# Editing a nanobody against a MORN repeat protein

The target, a MORN repeat protein from Propionibacteriaceae: MTIKPDPENTYKYDAQGELHCDDGPAITNDEGYEAWYKHGLRHREDGPAIIDPYDGSQEWWFEGDLHREDGPAIEYEDGYKEWWLHGKQQPSPDTPRLSAEEQRYLEETITPIREDYQIGMEEQS

The starting nanobody: QVQLVESGGGLVQAGGTLKLSCAASGSSISNNAMAWYRQAPGKQRELVASITSRGSTKYADSVKGRFTISKDNAENTLYLRMNSLKPEDTAVYYCKARERTPYWLLFYWGQGTQVTVSS

Folding the sequences together gives this model.
């Protein structure tokens, strides 16, 4: 089913009918919404590609993927943030990451069952 | 696709209380920003209260402390509790949903419910 444009928004397109604007947002409205597109893909290099006053959020997109190298790719006005690179969510830089060994240790501490013994190796715990 | 149905409007005395409901179907409101707008005769439609997908709320100055917006994700329903009603609150009240999609901004409006506050 084709999604129809909302009449309260202004839309810009390329010659192929894809959302597009070389020098500004491709979707705008009177309440300050902006969506930046390049040939049908959400994209902006010098700022957020989505400015959403309804949800209190801004989003950074590069060639159709959530992406920002110098900060969170999603920011909410209440302070919530998400980090994304090339469409893949990343840990917050302020939240410690668990290493594979730390993750295994936590599972062994929470789950008291000892691990199976392996050849040339440890006894099943 | 998304449908919004308002209810709970009516005639009330000044100082009274009403609770408006906006039942949504066709999409979950848990991921949507939602709002109540109102329009009095001869005036522009104005934002009354909004709630983000994360639950943050905002209110017009004229209703702060008197109105409370909330949503019940399990009932898929948006509410506006209106206390200490004044004649200037008389208006048609509209529910609005902003559906987040990867490619489109879509707005859905209810048909409105009349609130009349007598002096």
């Amino acid at each position: 089913m084709t999604i129809k444009p909302d009449p309260e928004n202004t839309y810009k397109y390329d010659a192929q009918g894809e959302l597009h604007c070389d020098d500004g947002p491709a979707i705008t409205n009177d309440e300050g919404y902006e969506a930046w597109y390049k040939h049908g893909l959400r994209h902006r290099e010098d700022g957020p590609a989505i400015i959403d006053p309804y949800d209190g959020s801004q989003e950074w997109w590069f060639e159709g993927d959530l992406h920002r190298e110098d900060g969170p790719a999603i920011e909410y006005e209440d302070g919530y943030k998400e980090w994304w690179l090339h469409g893949k969510q990343q840990p917050s830089p302020d939240t410690p990451r668990l290493s594979a060994e730390e993750q295994r240790y936590l599972e062994e501490t929470i789950t008291p069952i000892r691990e199976d013994y392996q050849i040339g190796m440890e006894e099943q715990s | 696709q998304v449908q919004l149905v308002e209810s709970g409007g009516g005639l009330v005395q000044a100082g009274g209380t009403l609770k408006l409901s906006c039942a949504a179907s066709g999409s979950s409101i848990s991921n949507n920003a939602m709002a109540w707008y109102r329009q009095a005769p001869g005036k522009q439609r104005e934002l009354v209260a909004s709630i983000t997908s994360r639950g943050s709320t905002k209110y017009a100055d004229s209703v702060k402390g008197r109105f409370t917006i909330s949503k019940d994700n399990a009932e898929n329903t948006l509410y506006l509790r209106m206390n200490s009603l004044k004649p200037e609150d008389t208006a048609v009240y509209y529910c609005k949903a902003r559906e987040r999609t990867p490619y489109w901004l879509l707005f859905y409006w209810g048909q409105g419910t009349q609130v009349t506050v007598s002096s």

The target's site spans strands and loops, with aromatic residues (Y11, Y33, Y37, Y54) and many acidic ones (D6, D52, D55, E59, E77, D78). Numbering is sequential along each chain, not an antibody scheme, and all edits are in the binder. Every structure and binding effect here is computed, not measured in a laboratory.

## Trial 1

What do T to S at position 52 and Y to I at position 103 do?

Binder T52 rests on target D55, and Y103 has a backbone hydrogen bond to target Y37. The pair is predicted to be harmless but is not kept. S52 retains its contact and I103 meets target Q124, suggesting that neither original side chain is essential.

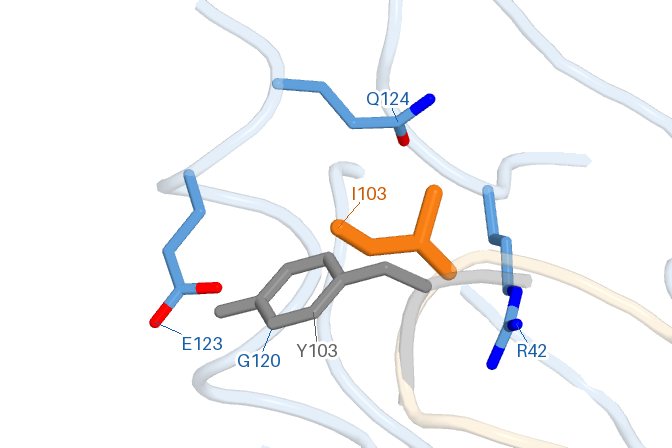
Y to I at position 103, overlaid with the old side chain gray, the new orange, and target R42, G120, E123 and Q124 blue. The close-ups each come from a single predicted structure, whose polar contacts are dashed; the discussion ignores those that don't recur across predictions.

## Trial 2

What about T to L at position 52 with Y to L at position 103?

From the same starting contacts, this pair is computed to be unfavorable. L52 reaches target E77, L103 grazes target L19 and I27, and binder R100 loses its salt bridge to target D52. Leucine may be too bulky at 52.

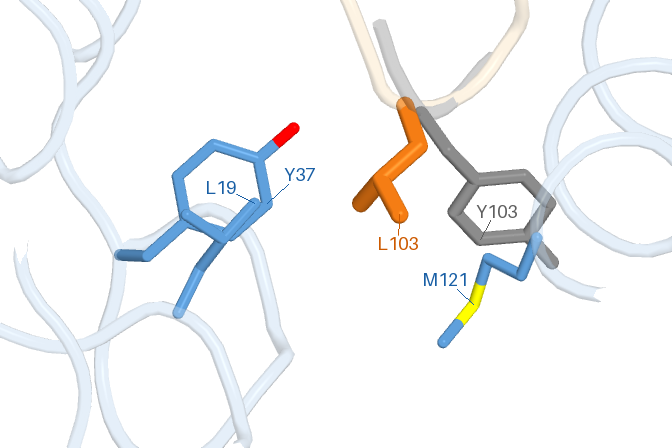
Y to L at position 103, overlaid near target L19, Y37 and M121.

## Trial 3

How do S to G at position 53 and T to N at position 101 fare?

S53 hydrogen-bonds to target D55 through backbone and side chain, and T101 has a backbone bond to target R42. The edits are computed to be neutral and are set aside. Of those bonds, only position 53's backbone bond survives. New contacts in a shifted pose, including binder W109 with target D6, may compensate.

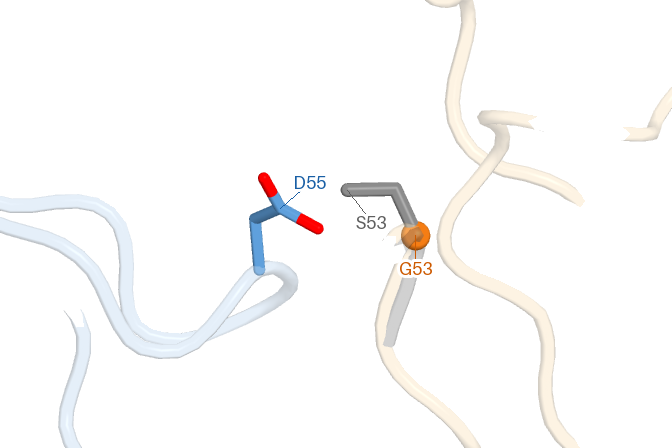
S to G at position 53, overlaid beside target D55.

## Trial 4

What follows from P to E at position 102 and Y to L at position 103?

The old residues make backbone bonds to target R42 and Y37, respectively. Binding is expected to be unchanged, so the start remains the running best. E102 loses its bond, while L103 keeps its own. Tolerance of L103 here points to L52 as the problem in trial 2.

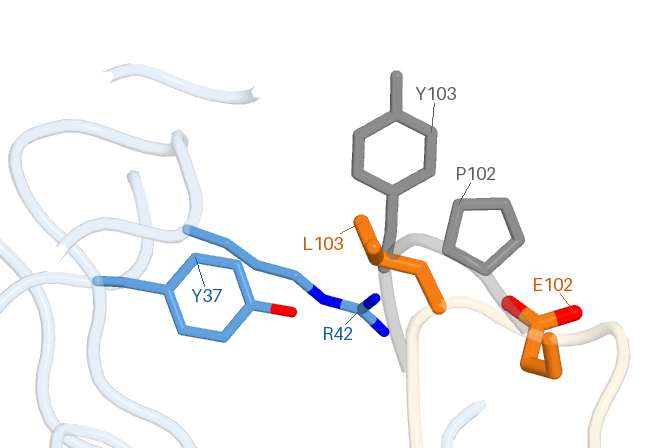
P to E at position 102 and Y to L at position 103, with target Y37 and R42.

## Trial 5

What happens with S to T at position 56 and W to L at position 104?

S56 skims target D78, while W104 lies against target I3, Y11 and L19. The variant is expected to be a stronger binder and becomes the running best. T56 stays peripheral, and L104 retains target Y11. The pose shifts, bringing binder F107 onto target P7 and binder W109 into a hydrogen bond with target D6. The smaller leucine may allow this, though neither edit is tested alone.

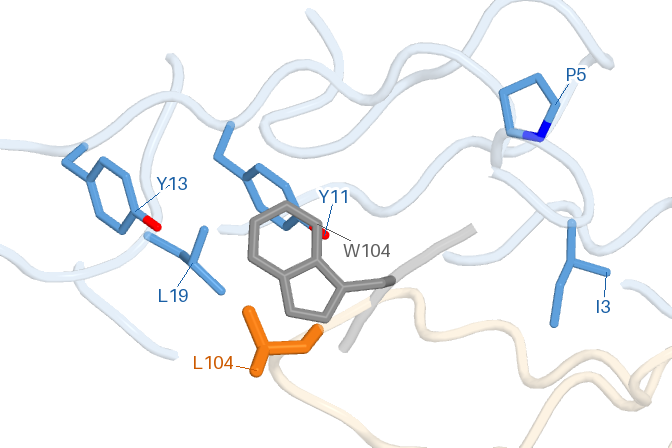
W to L at position 104, with target I3, Y11 and L19.

## Trial 6

Do N to S at position 31 and Y to R at position 103 matter?

N31 has no lasting contact, and Y103 now only brushes target L19 and its surroundings. The edits are predicted to be harmless and are not carried forward. S31 remains unengaged. R103 forms a salt bridge with target E18, perhaps too exposed to add much.

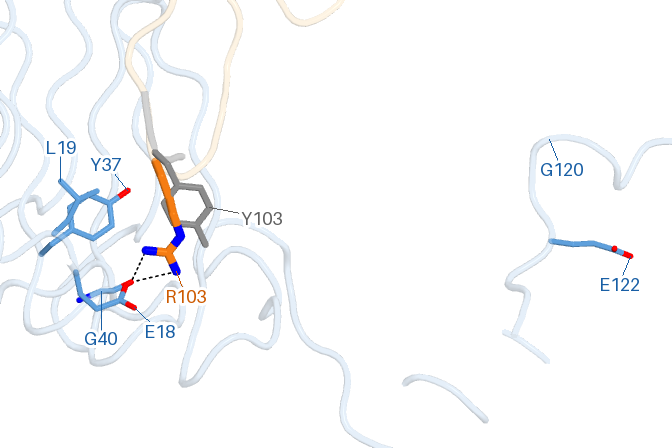
Y to R at position 103, near target E18 and L19.

## Trial 7

What comes of R to N at position 54 and F to Y at position 107?

R54 pairs with target D78 and lies against target Y76 and Y80. F107 rests on target P7 and Y54. The pair is predicted to be very harmful, and no reliable pose emerges. Losing arginine's charge and reach is a plausible cause.

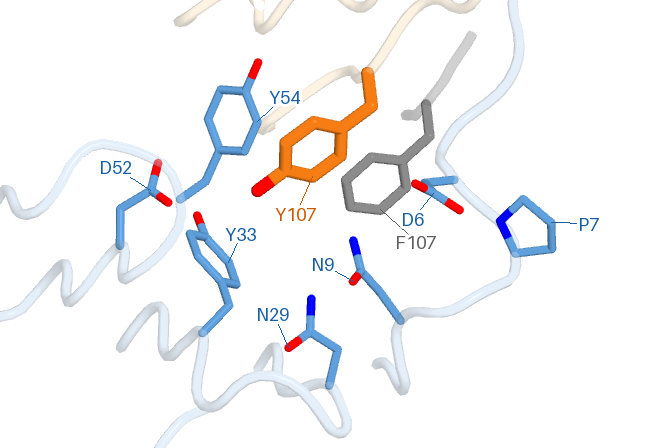
F to Y at position 107, with target D6, P7 and Y54.

## Trial 8

And R to K at position 100 with F to Y at position 107?

R100 forms salt bridges with target D52, D55 and E59, while F107 contacts target P7 and Y54. A weaker binder is expected. The pose shifts: K100 misses target D52, and Y107 leaves target P7 while hydrogen-bonding to target N29 and Y54. Lysine probably spans the acidic cluster less well, though tyrosine may share the blame.

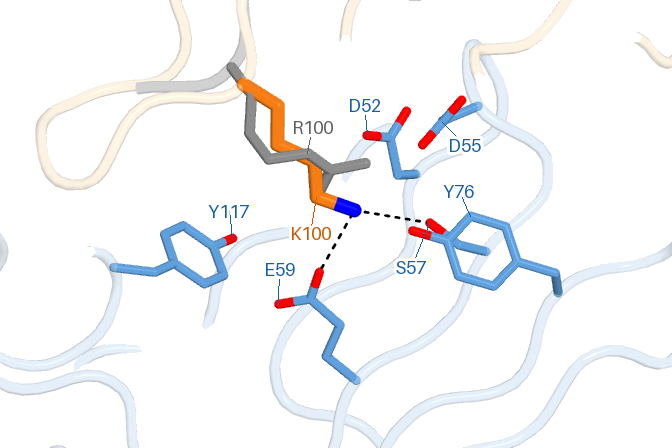
R to K at position 100, with target D52, D55, S57 and E59.

## Trial 9

How do T to E at position 56 and L to A at position 105 compare with the running best?

T56 grazes target E77 and D78, and L105 nestles against target N9, Y33 and Y54. The change is computed to be strongly unfavorable. E56 sits near the like-charged target D78, A105 loses target Y54, and binder R100 loses salt bridges as the pose moves. Repulsion and lost packing may both contribute.

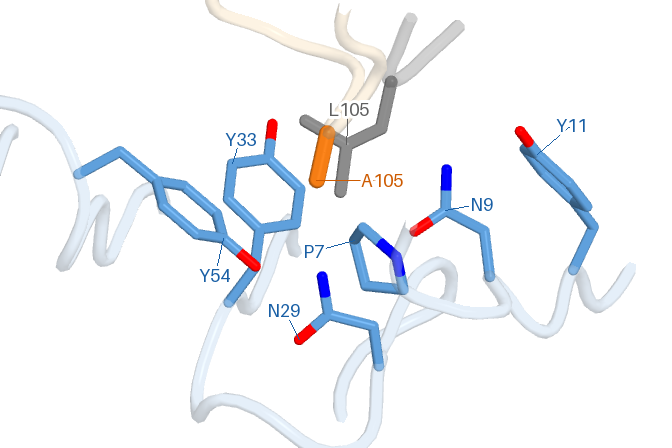
L to A at position 105, among target N9, Y11, Y33 and Y54.

## Trial 10

What about R to I at position 54 with F to Y at position 107?

R54 engages target Y76, D78 and Y80, and F107 meets target P7 and Y54. This is expected to be a much weaker binder, with no dependable pose. Y107 also appears in the milder loss of trial 8, which suggests that R54 is an anchor.

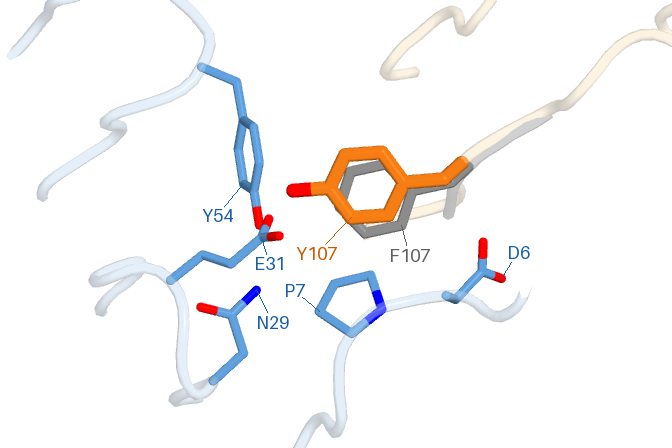
F to Y at position 107, laid onto the earlier pose near target D6, P7 and Y54.

## Trial 11

What do Y to N at position 103 and F to I at position 107 bring?

Y103 has only glancing contacts, while F107 leans on target P7 and Y54. Together the edits are predicted to be harmful. N103 hydrogen-bonds to target Y37 and I107 keeps the same partners, so the contacts do not explain the loss.

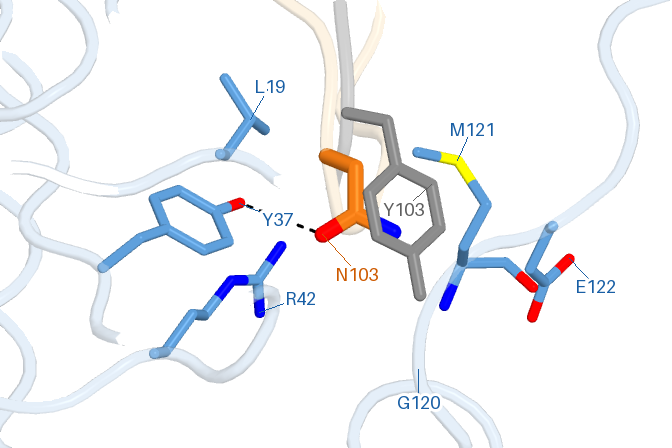
Y to N at position 103, near target L19, Y37 and R42.

## Trial 12

How do S to N at position 53 and P to L at position 102 turn out?

S53 hydrogen-bonds to target D55, and P102 has a backbone bond to target Y37. The result is computed to be unfavorable. N53 loses its bonds, L102 moves to target R42 and W61, and binder L104 leaves target Y11. Proline's rigidity may help seat this loop, or asparagine may fit poorly.

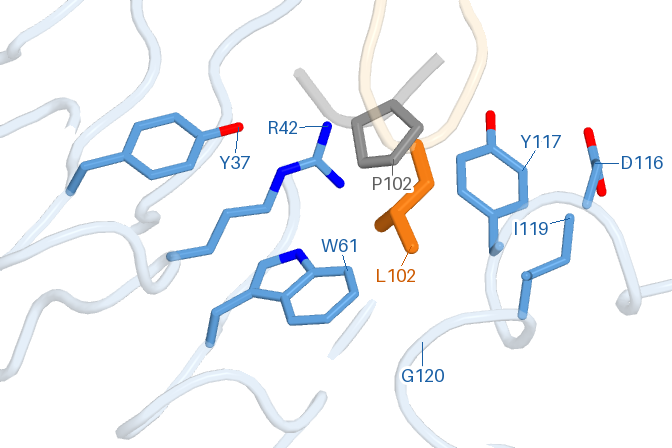
P to L at position 102, with target Y37, R42 and W61.

## Trial 13

What results from T to L at position 56 and R to Y at position 98?

T56 skims target E77 and D78, while R98 pairs with target D52 and touches target Y54. The edits are predicted to be helpful, giving a new running best. L56 settles against target E77 and D78, Y98 keeps target Y54, and binder K96 gains a salt bridge to target D6. Better packing from either edit may outweigh the lost charge.

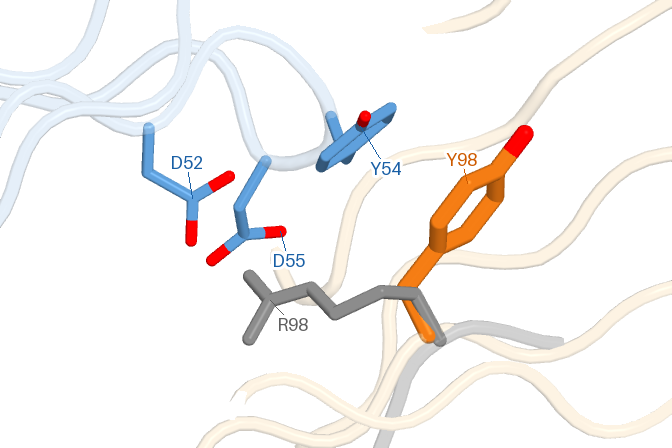
R to Y at position 98, with target D52, Y54 and D55.

## Trial 14

What of T to E at position 52 and F to I at position 107?

T52 contacts target D55, and F107 now covers target D6, P7 and Y54. The pair is computed to be highly unfavorable. In a shifted pose, E52 approaches target E77 and I107 makes only faint contact. Charge repulsion and the missing ring are both plausible causes.

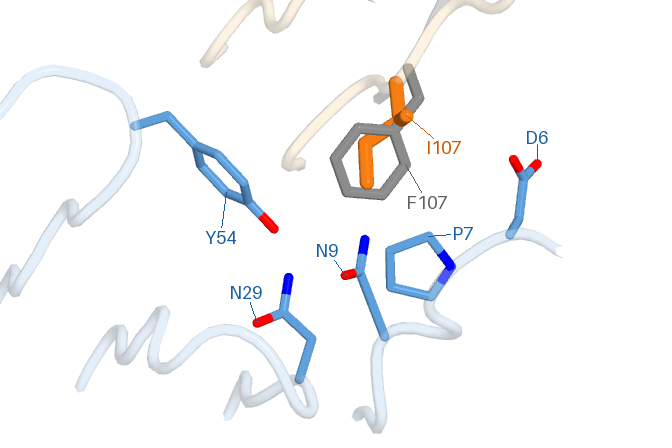
F to I at position 107, near target D6, P7 and Y54.

## Trial 15

How do A to P at position 33 and L to R at position 105 fare?

A33 touches target Y54 and D55. L105 lies against target Y33 and Y54, with backbone bonds to target N9 and Y11. The variant is expected to be a weaker binder. P33 keeps its contacts as the pose shifts. R105 pairs with target D52 and E59 but loses the backbone bonds and nears the positive target R42, costs that may exceed the gain.

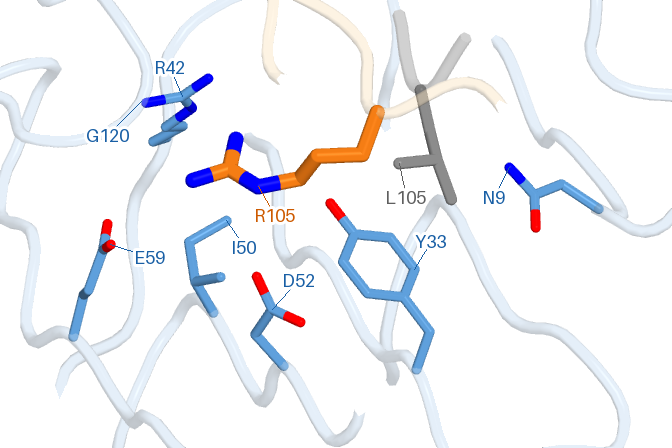
L to R at position 105, with target Y33, R42, D52 and E59.

## Trial 16

What happens with T to H at position 52 and L to I at position 104?

T52 rests on target D55, and L104 on target Y11. The combination is predicted to be very harmful. I104 keeps its partner and H52 adds hydrogen bonds to target D55 and E77, but binder A33 and K96 lose target Y54 and D6, respectively. Bulk at 52 again seems to disturb other contacts.

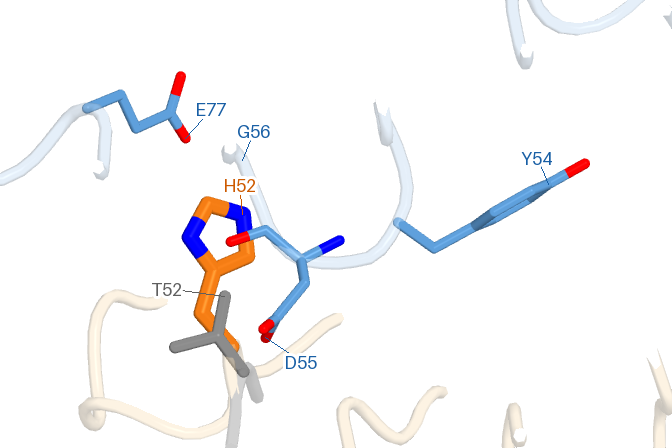
T to H at position 52, beside target Y54, D55 and E77.

## Trial 17

What do L to F at position 56 and Y to F at position 103 do?

L56 lies against target E77 and D78, and Y103 against target L19. The pair is computed to be neutral, and the running best stands. Both phenylalanines keep those contacts, suggesting that nonpolar bulk suffices.

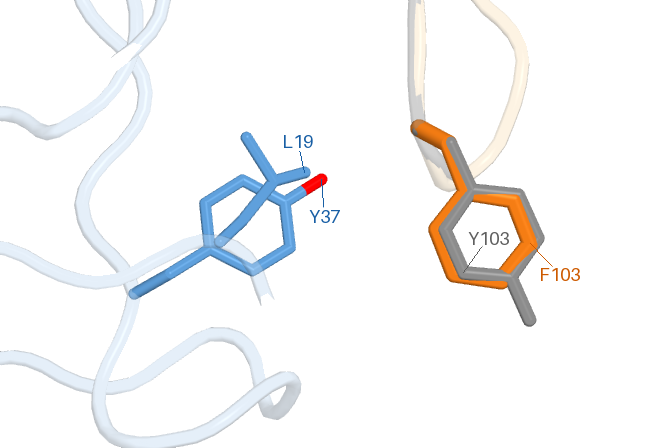
Y to F at position 103, near target L19 and Y37.

## What this target wants

The best design comes from trial 13: QVQLVESGGGLVQAGGTLKLSCAASGSSISNNAMAWYRQAPGKQRELVASITSRGLTKYADSVKGRFTISKDNAENTLYLRMNSLKPEDTAVYYCKAYERTPYLLLFYWGQGTQVTVSS

It carries S to L at position 56, R to Y at position 98 and W to L at position 104. It is expected to be a much stronger binder than the start, with a confidently predicted interface.

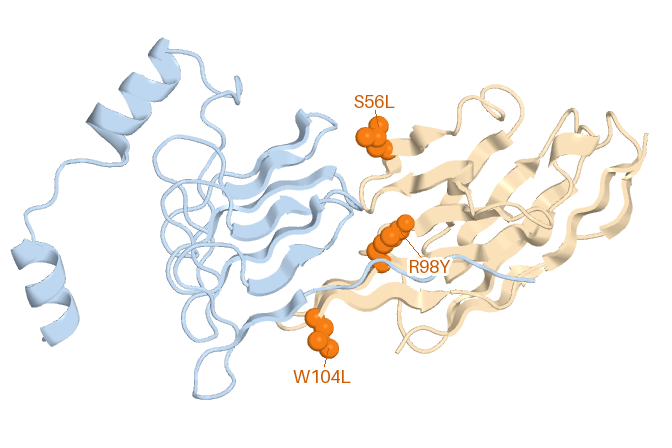
The final complex, with the target pale blue, the binder pale orange and the changed side chains as orange spheres.

Because edits come in pairs, each position's role is an inference. The predictions favor arginine at binder positions 54 and 100, the first facing target D78 and the second target D52 and E59. They also favor binder L105 and F107 around target Y54, joined in the best design by Y98, with L104 on target Y11. Binder position 52 appears to need a small side chain and 56 an uncharged one large enough to pack, while 103 accepts varied chemistry.

The predictions disfavor bulk at 52, glutamate at 52 or 56 beside the target's acids, and replacing binder R54, R100, L105 or F107. An added hydrogen bond or salt bridge is no sure gain when it displaces existing contacts.